Q: What is the target?

A: It is a DUF3558 domain-containing protein from Pseudonocardiaceae, possibly just one domain of it. The modelled site spans a set of strands and the helices and loops beside them.

Q: The target sequence is: MMRRTTLPVLAAAAAILIAGCSEKSPGRPSSVATADSGTTRTPGTTGSSSAKGDLNPERYADKPCELLKPAQLSGLGSFKAPESDKGVLGPSCTWYAQKVLEGTTYEVTVVTDGTRFPDMVSNTKDEPVFREAEVAGYRAVSSDGTDGKGNCGTSVEVTGAGGWFLLQASVENKKSPDYTDTCATTEKVAALVVQNLKG

The binder, a nanobody of 121 residues, starts as: QVQLVESGGGLVQAGDSLRLSCAASGLDPGLYAMGWFRQAPGREREFVASITSNGDTTYGTDSVKGRFAISRDNAKNTMYLQMNSLKPEDTAVYYCAAKSLLRMGDEYHYWGQGTQVTVSS

Modelled complex:
Amino acid sequence: MMRRTTLPVLAAAAAILIAGCSEKSPGRPSSVATADSGTTRTPGTTGSSSAKGDLNPERYADKPCELLKPAQLSGLGSFKAPESDKGVLGPSCTWYAQKVLEGTTYEVTVVTDGTRFPDMVSNTKDEPVFREAEVAGYRAVSSDGTDGKGNCGTSVEVTGAGGWFLLQASVENKKSPDYTDTCATTEKVAALVVQNLKG
Amino acid sequence: QVQLVESGGGLVQAGDSLRLSCAASGLDPGLYAMGWFRQAPGREREFVASITSNGDTTYGTDSVKGRFAISRDNAKNTMYLQMNSLKPEDTAVYYCAAKSLLRMGDEYHYWGQGTQVTVSS
């Protein structure tokens, strides 16, 4: 069973995030509109419109930390100052728990790299944790490559053309109510992001 | 199913070059970071290099940096490791690995079976 003989800890990675890895990434994600072979979503009959109408997460591409409001965050836990970044999939904001070993850390990503929601679904449907969900009336998928305990990502389709955002959580504290089914937590918080996109 | 298949290993002499390839299937290149790891007999697996979908690279140690170059061709869903100025201490099984960008953390979840590189003096 080579693939998992490693402890989950690959020393290399664990080394830590030696920020070094991140500090030397000059490549800004640029939209690569051209290499996309166009897995085309065809559902575009109007209307059913995500049922609730298209939302525009790209309005937040230069301010992704506004996708969760301070009052919402205070109900979720205690956090360090939010950190925005230009992630590989698109602009993101991370709210690290004030004490990472106790609280839940969240990240939201506005996906701008040209990846469409159906492509994401196709790539994740065989992960050990994969479930379809509805988040505030929008189609969503929650997935995790291990067991959904302490880590999950929820992707929410918010435009008829397959535009989406990603909400992720990480939980180090196995006694946290967010630990055992972290996907339930990411789905709940993703609903707050949808609420903010509407308003 | 995600599959990662390494190729390009073999027996070479010190000072030679090799190019390893990792063909990936079942994953969208835009959603995964990929990396190379290696394991010499009796040693722990060590990180060699990684590359994101947009081409940002990271290298594990100074002894690898400058001699090895990681790259990827997203159209072919293939990652490469160009290894120059090979030394006997580079002898190892080299593994291709992939990590989903849809989850937080640095853990790689998909692994190839490995390809042997042997560098004789």

How should I read the designs?

A: All structures and outcomes here are computed, and none has been tested in the laboratory. Numbering is sequential along each chain, with no antibody scheme. Mutations are always in the binder's three binding loops, CDR1 to CDR3, and each design is compared with the template, the best design so far.

Q: What comes of D28->N in CDR1 with Y110->I in CDR3?

A: Predicted binding is about the same, so the template stays. N28 rests against target N123 and hydrogen bonds to it through the backbone, just as D28 does, which suggests the charge is dispensable. Y110 only grazes target E127, and I110 has no lasting contact.

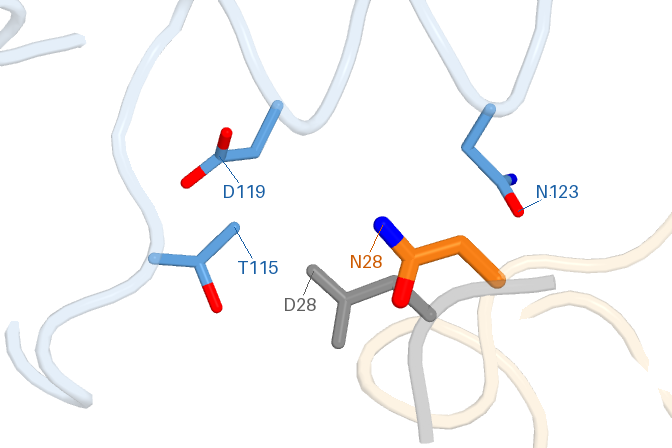
D28->N beside target T115, D119 and N123, with the old side chain gray, the new one orange and target residues blue. Each close-up shows one of several predicted models, with close polar atoms joined by dashes; a bond that most other predictions lack is treated as absent in the text.

Q: And D56->G in CDR2 with R103->K in CDR3?

A: This design is predicted to bind much worse, and it has no reliable placement on the target. D56 has no steady contact to lose, but R103 forms a salt bridge with target D144 and lies against T146 and N151. Lysine keeps the charge but lacks arginine's broad, flat tip, which may matter here, although the glycine could also loosen CDR2.

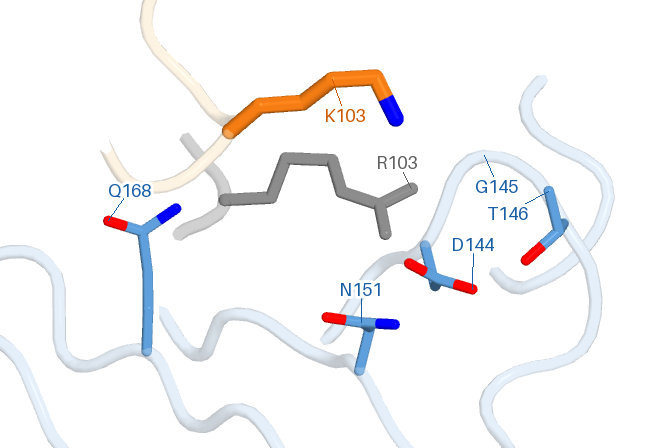
R103->K with target D144, T146 and N151.

Q: What about Y32->D in CDR1 with T57->I in CDR2?

A: Predicted binding is far weaker, with no trustworthy pose. Y32 hydrogen bonds to the backbone of target N123, while T57 makes no regular contact. Aspartate is probably too short to replace tyrosine, and it brings negative charge near target E127.

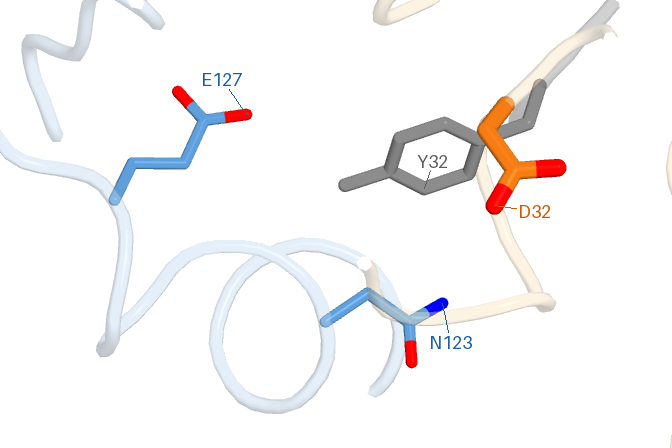
Y32->D with target N123 and E127.

Q: How does Y32->K fare alongside T52->Q in CDR2?

A: It is expected to be a much weaker binder, and its position is uncertain. The mutations replace both the tyrosine that bonds to target N123 and the threonine that sits against target V88. Since designs with either charge at 32 do poorly, the aromatic ring may be what counts, but each carries a second mutation.

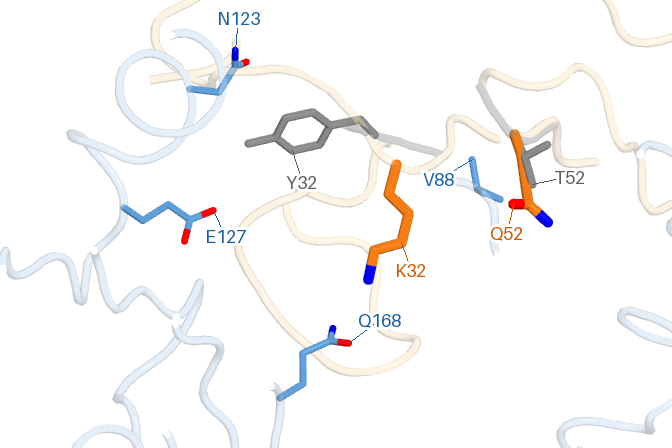
Y32->K and T52->Q, overlaid on the template's pose, with target V88, N123 and E127.

Q: What happens with D28->I and A33->V, both in CDR1?

A: Predicted binding is much stronger, and this becomes the template. D28 touches only target N123, whereas I28 packs against both D119 and N123 on the target helix, though without the backbone hydrogen bond. The pose shifts, and binder Y32 now hydrogen bonds to target N123, and binder Y110 to target E127.

Charge removal alone seems an incomplete explanation, since the N28 design shows no gain; isoleucine's nonpolar bulk may help. V33 has no steady target contact but could shape the loop, so the credit is shared.

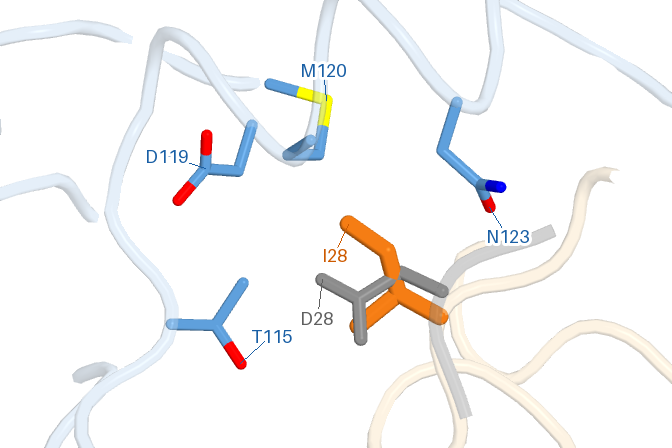
D28->I with target D119, M120 and N123.

Q: With I28 and V33 in place, what do E107->D and Y108->E in CDR3 do?

A: The design is predicted to bind worse. Binder position 107 stays clear of the target either way. E108 reaches target G145, a contact Y108 lacks, but the binder moves and its H109 comes off target T146. That loss may outweigh the gain.

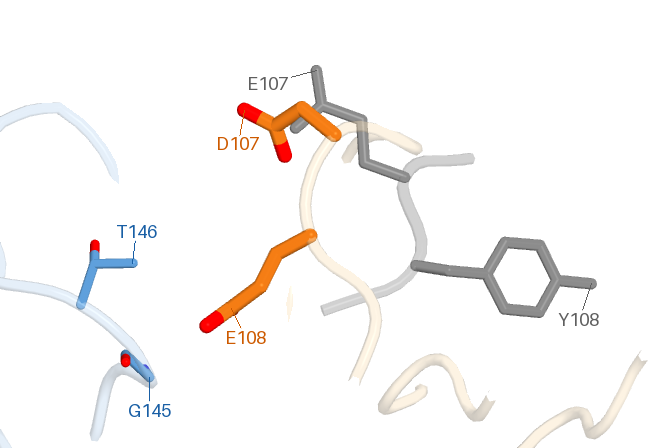
Y108->E and E107->D near target G145 and T146, with the template overlaid on the new pose.

Q: And S100->I with G105->S, also in CDR3?

A: Predicted binding is far weaker. S100 just brushes target E127, I100 only brushes T124 and E127, and binder position 105 has no steady contact in either form. The changes show up between them: binder L101 and L102 lose their backbone hydrogen bonds to target Q168, and binder R103 loses its hydrogen bond to target T146. Larger side chains on the flanks plausibly distort this stretch.

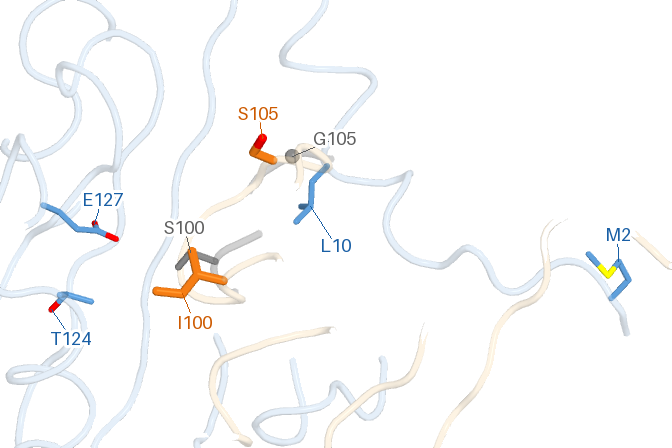
S100->I and G105->S with target M2, L10, T124 and E127.

Q: What is the result of L27->E in CDR1 with D106->F in CDR3?

A: A much weaker binder is expected, with no dependable pose. L27 makes only a glancing contact with target N123, as D106 does with target M2, so the contacts do not explain it. Exchanging nonpolar and charged side chains may upset the loops themselves.

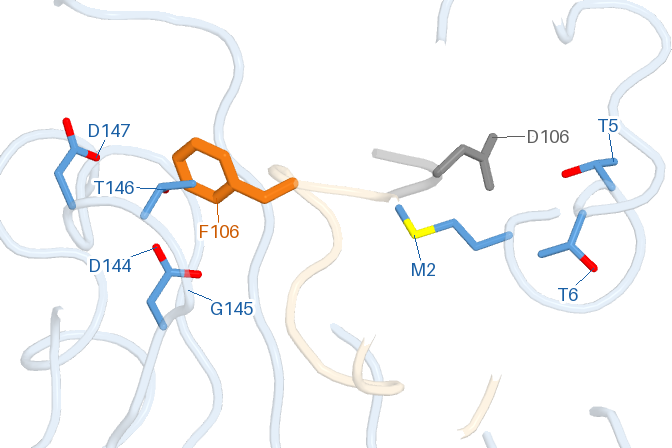
D106->F, overlaid on the template's pose, with target M2, T5 and D144.

Q: How about P29->S in CDR1 with H109->N in CDR3?

A: Predicted binding is weaker. Neither residue at 29 holds a target contact. H109 packs against target T146, but the smaller, polar N109 does not, and in the shifted pose binder Y110 loses its bond to target E127. Position 109 may need more surface to offer, though losing proline's rigidity could contribute.

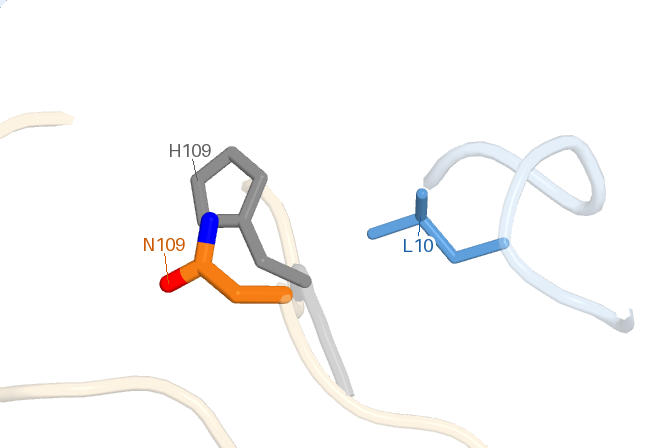
H109->N with target L10, the template overlaid on the new pose.

Q: What do L27->T in CDR1 and M104->F in CDR3 give?

A: This pair is predicted to bind worse. Position 27 still only skims target N123. M104 lies across the target's strands, touching T105, E107, Q168, A169 and S170. F104 loses A169 but adds T94, Y96 and a backbone hydrogen bond to N151. Those extra contacts do not account for the outcome; a rigid ring may fit less comfortably than flexible methionine, or T27 may be responsible.

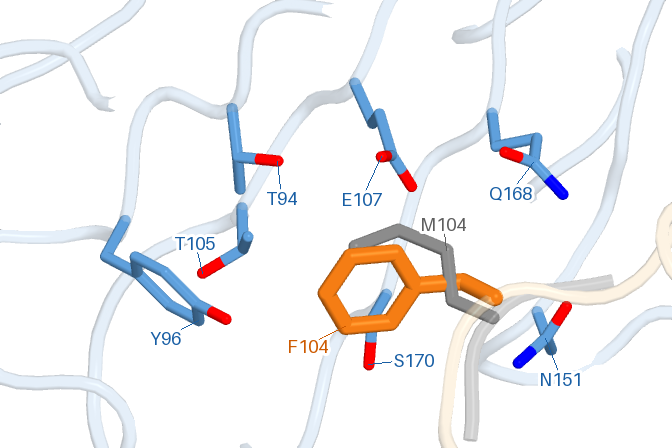
M104->F with target T94, Y96, E107, N151 and Q168.

Q: And M104->E, together with T58->S in CDR2?

A: Predicted binding is much weaker, and no convincing pose emerges. T58 hardly meets target L7, so the conservative serine is the less likely cause. Glutamate would put a negative charge where methionine packs against the target's own E107, probably bringing repulsion and a cost for shedding water.

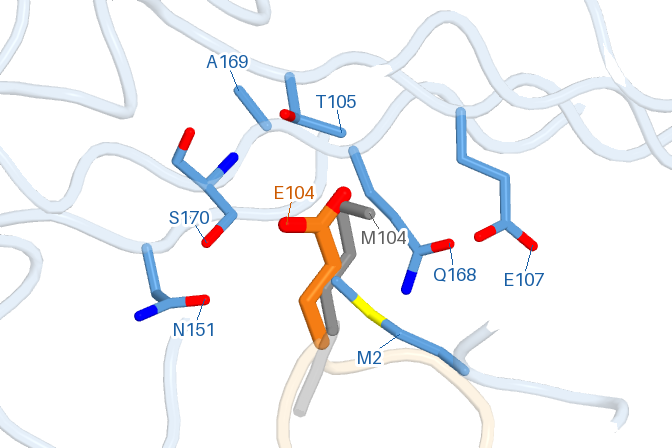
M104->E, overlaid on the template's pose, with target T105, E107, Q168 and S170.

Q: What follows from G26->L in CDR1 with Y108->G in CDR3?

A: The design is expected to be a weaker binder. L26 keeps the backbone hydrogen bond that G26 makes to target N123, and position 108 has no steady contact before or after. However, binder H109 leaves target T146 and binder Y110 no longer bonds to target E127. Glycine may make this end of CDR3 too flexible.

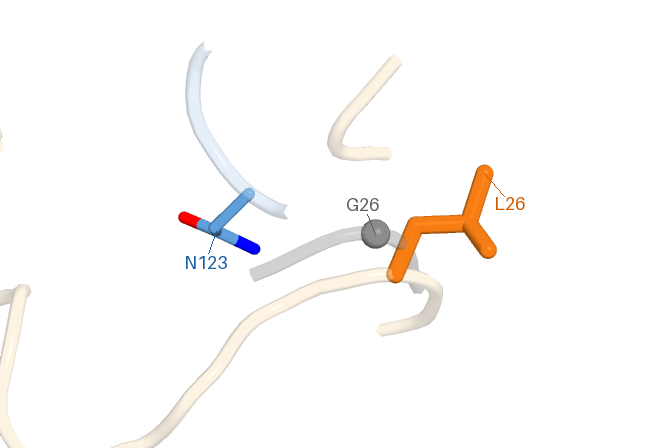
G26->L with target N123.

Q: What about I28->N with H109->D?

A: It is predicted to bind worse. N28 keeps the packing on target N123 but gives up D119. D109 loses histidine's contact with target T146, and the bond from binder Y110 to target E127 goes too. Both positions seem to prefer more bulk than these short polar residues supply, although their effects cannot be separated.

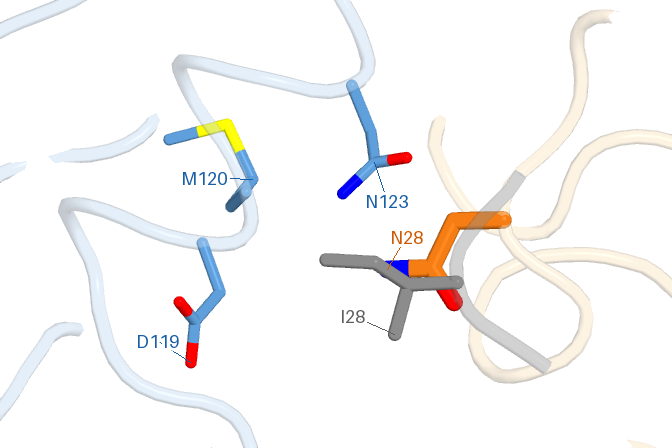
I28->N with target D119, M120 and N123.

Q: How do M104->T and Y110->H fare?

A: Predicted binding is weaker. T104 hydrogen bonds to target N151 and the backbone of A169 and still touches Q168, but it loses the packing on target T105, E107 and S170. H110 only grazes target E127, where tyrosine makes a hydrogen bond. Binder Y32 and R103 also lose hydrogen bonds, to target N123 and T146 respectively. The new polar contacts apparently fail to compensate.

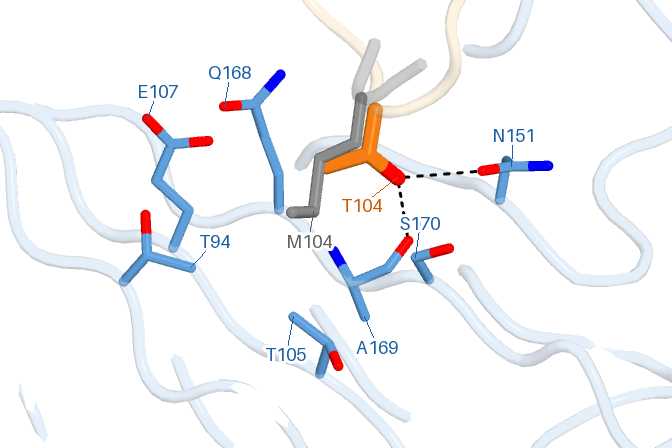
M104->T with target E107, N151, Q168 and A169.

Q: And G105->A with Y108->S in CDR3?

A: A weaker binder is expected. Both positions gain a contact, A105 with target N151 and S108 with target G145. As the pose shifts, though, binder R103 loses its bond to target T146 and its packing on N151, and binder H109 also leaves T146. As with serine, a side chain at 105 may disturb R103.

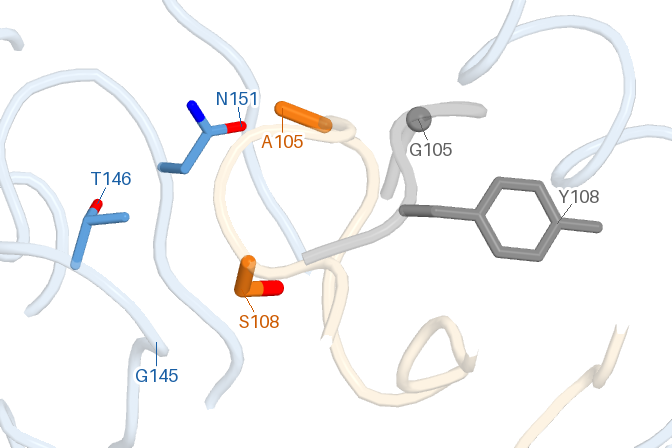
Y108->S and G105->A near target G145, T146 and N151, with the template overlaid on the new pose.

Q: What happens with I28->V in CDR1 and L101->D in CDR3?

A: The design is predicted to bind far worse and cannot be placed with confidence. Valine only trims the side chain that meets target D119 and N123. L101 packs against target V88 and L89 and bonds through its backbone to Q168. Putting a charge against that nonpolar pair is probably the greater problem.

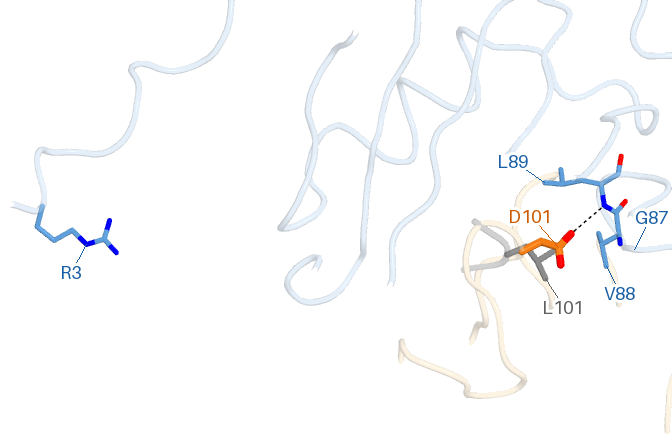
L101->D with target V88 and L89.

Q: What do Y108->P and H109->L in CDR3 give?

A: Predicted binding is stronger, and this becomes the template. H109 touches target T146, while L109 covers both G145 and T146 in a shifted pose. P108 makes only a faint contact with target L17, where Y108 has none. Leucine may suit this loop better than polar residues do, and proline may stiffen CDR3, but neither is tested alone.

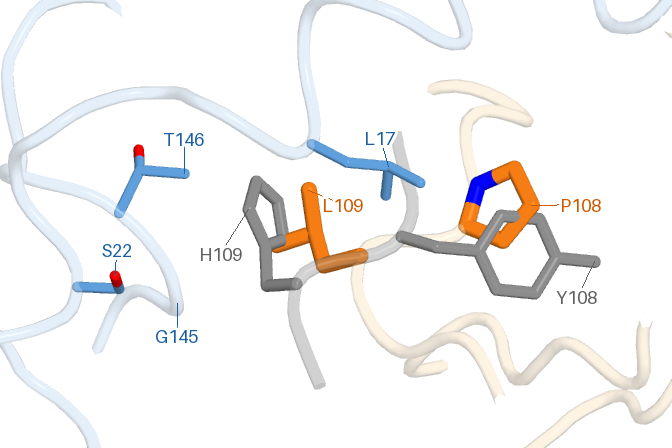
H109->L and Y108->P with target L17, G145 and T146.

Q: Which design is best overall?

A: That one, carrying D28->I, A33->V, Y108->P and H109->L. It is predicted to bind much better than the start, with a confidently modelled interface.

Its sequence is: QVQLVESGGGLVQAGDSLRLSCAASGLIPGLYVMGWFRQAPGREREFVASITSNGDTTYGTDSVKGRFAISRDNAKNTMYLQMNSLKPEDTAVYYCAAKSLLRMGDEPLYWGQGTQVTVSS

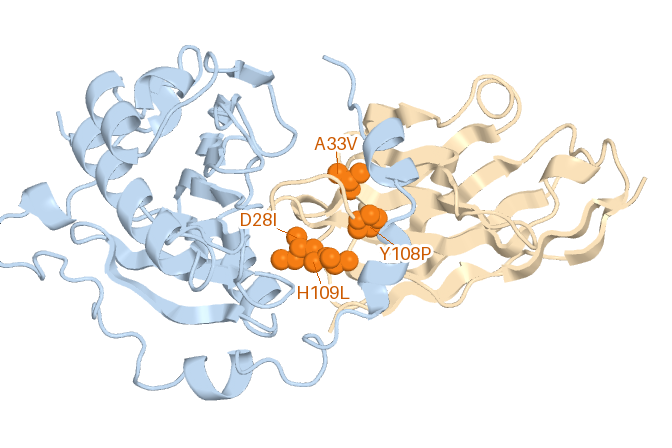
The final complex, with the target pale blue, the binder pale orange and side chains that differ from the start as orange spheres.

Q: What does this target want from a binder?

A: The predictions favor a largely nonpolar CDR3 core. Binder L101 covers target V88 and L89, binder L102 packs against target M120, T124, W164 and L166, and both bond through their backbones to target Q168. Next come an arginine at 103, paired with target D144, a flexible methionine at 104 across the strands, and a leucine at 109, following P108, against target G145 and T146.

In CDR1, they favor I28, L31 and Y32 gathered around target N123, with V33 alongside, while CDR2's T52 meets target V88.

They disfavor charges at binder positions 32, 101 and 104, short polar residues at 109, and larger side chains at 100 and 105. Since the mutations all come in pairs, these preferences are inferences. Across the designs, a new contact tends not to help predicted binding when established ones are lost with it.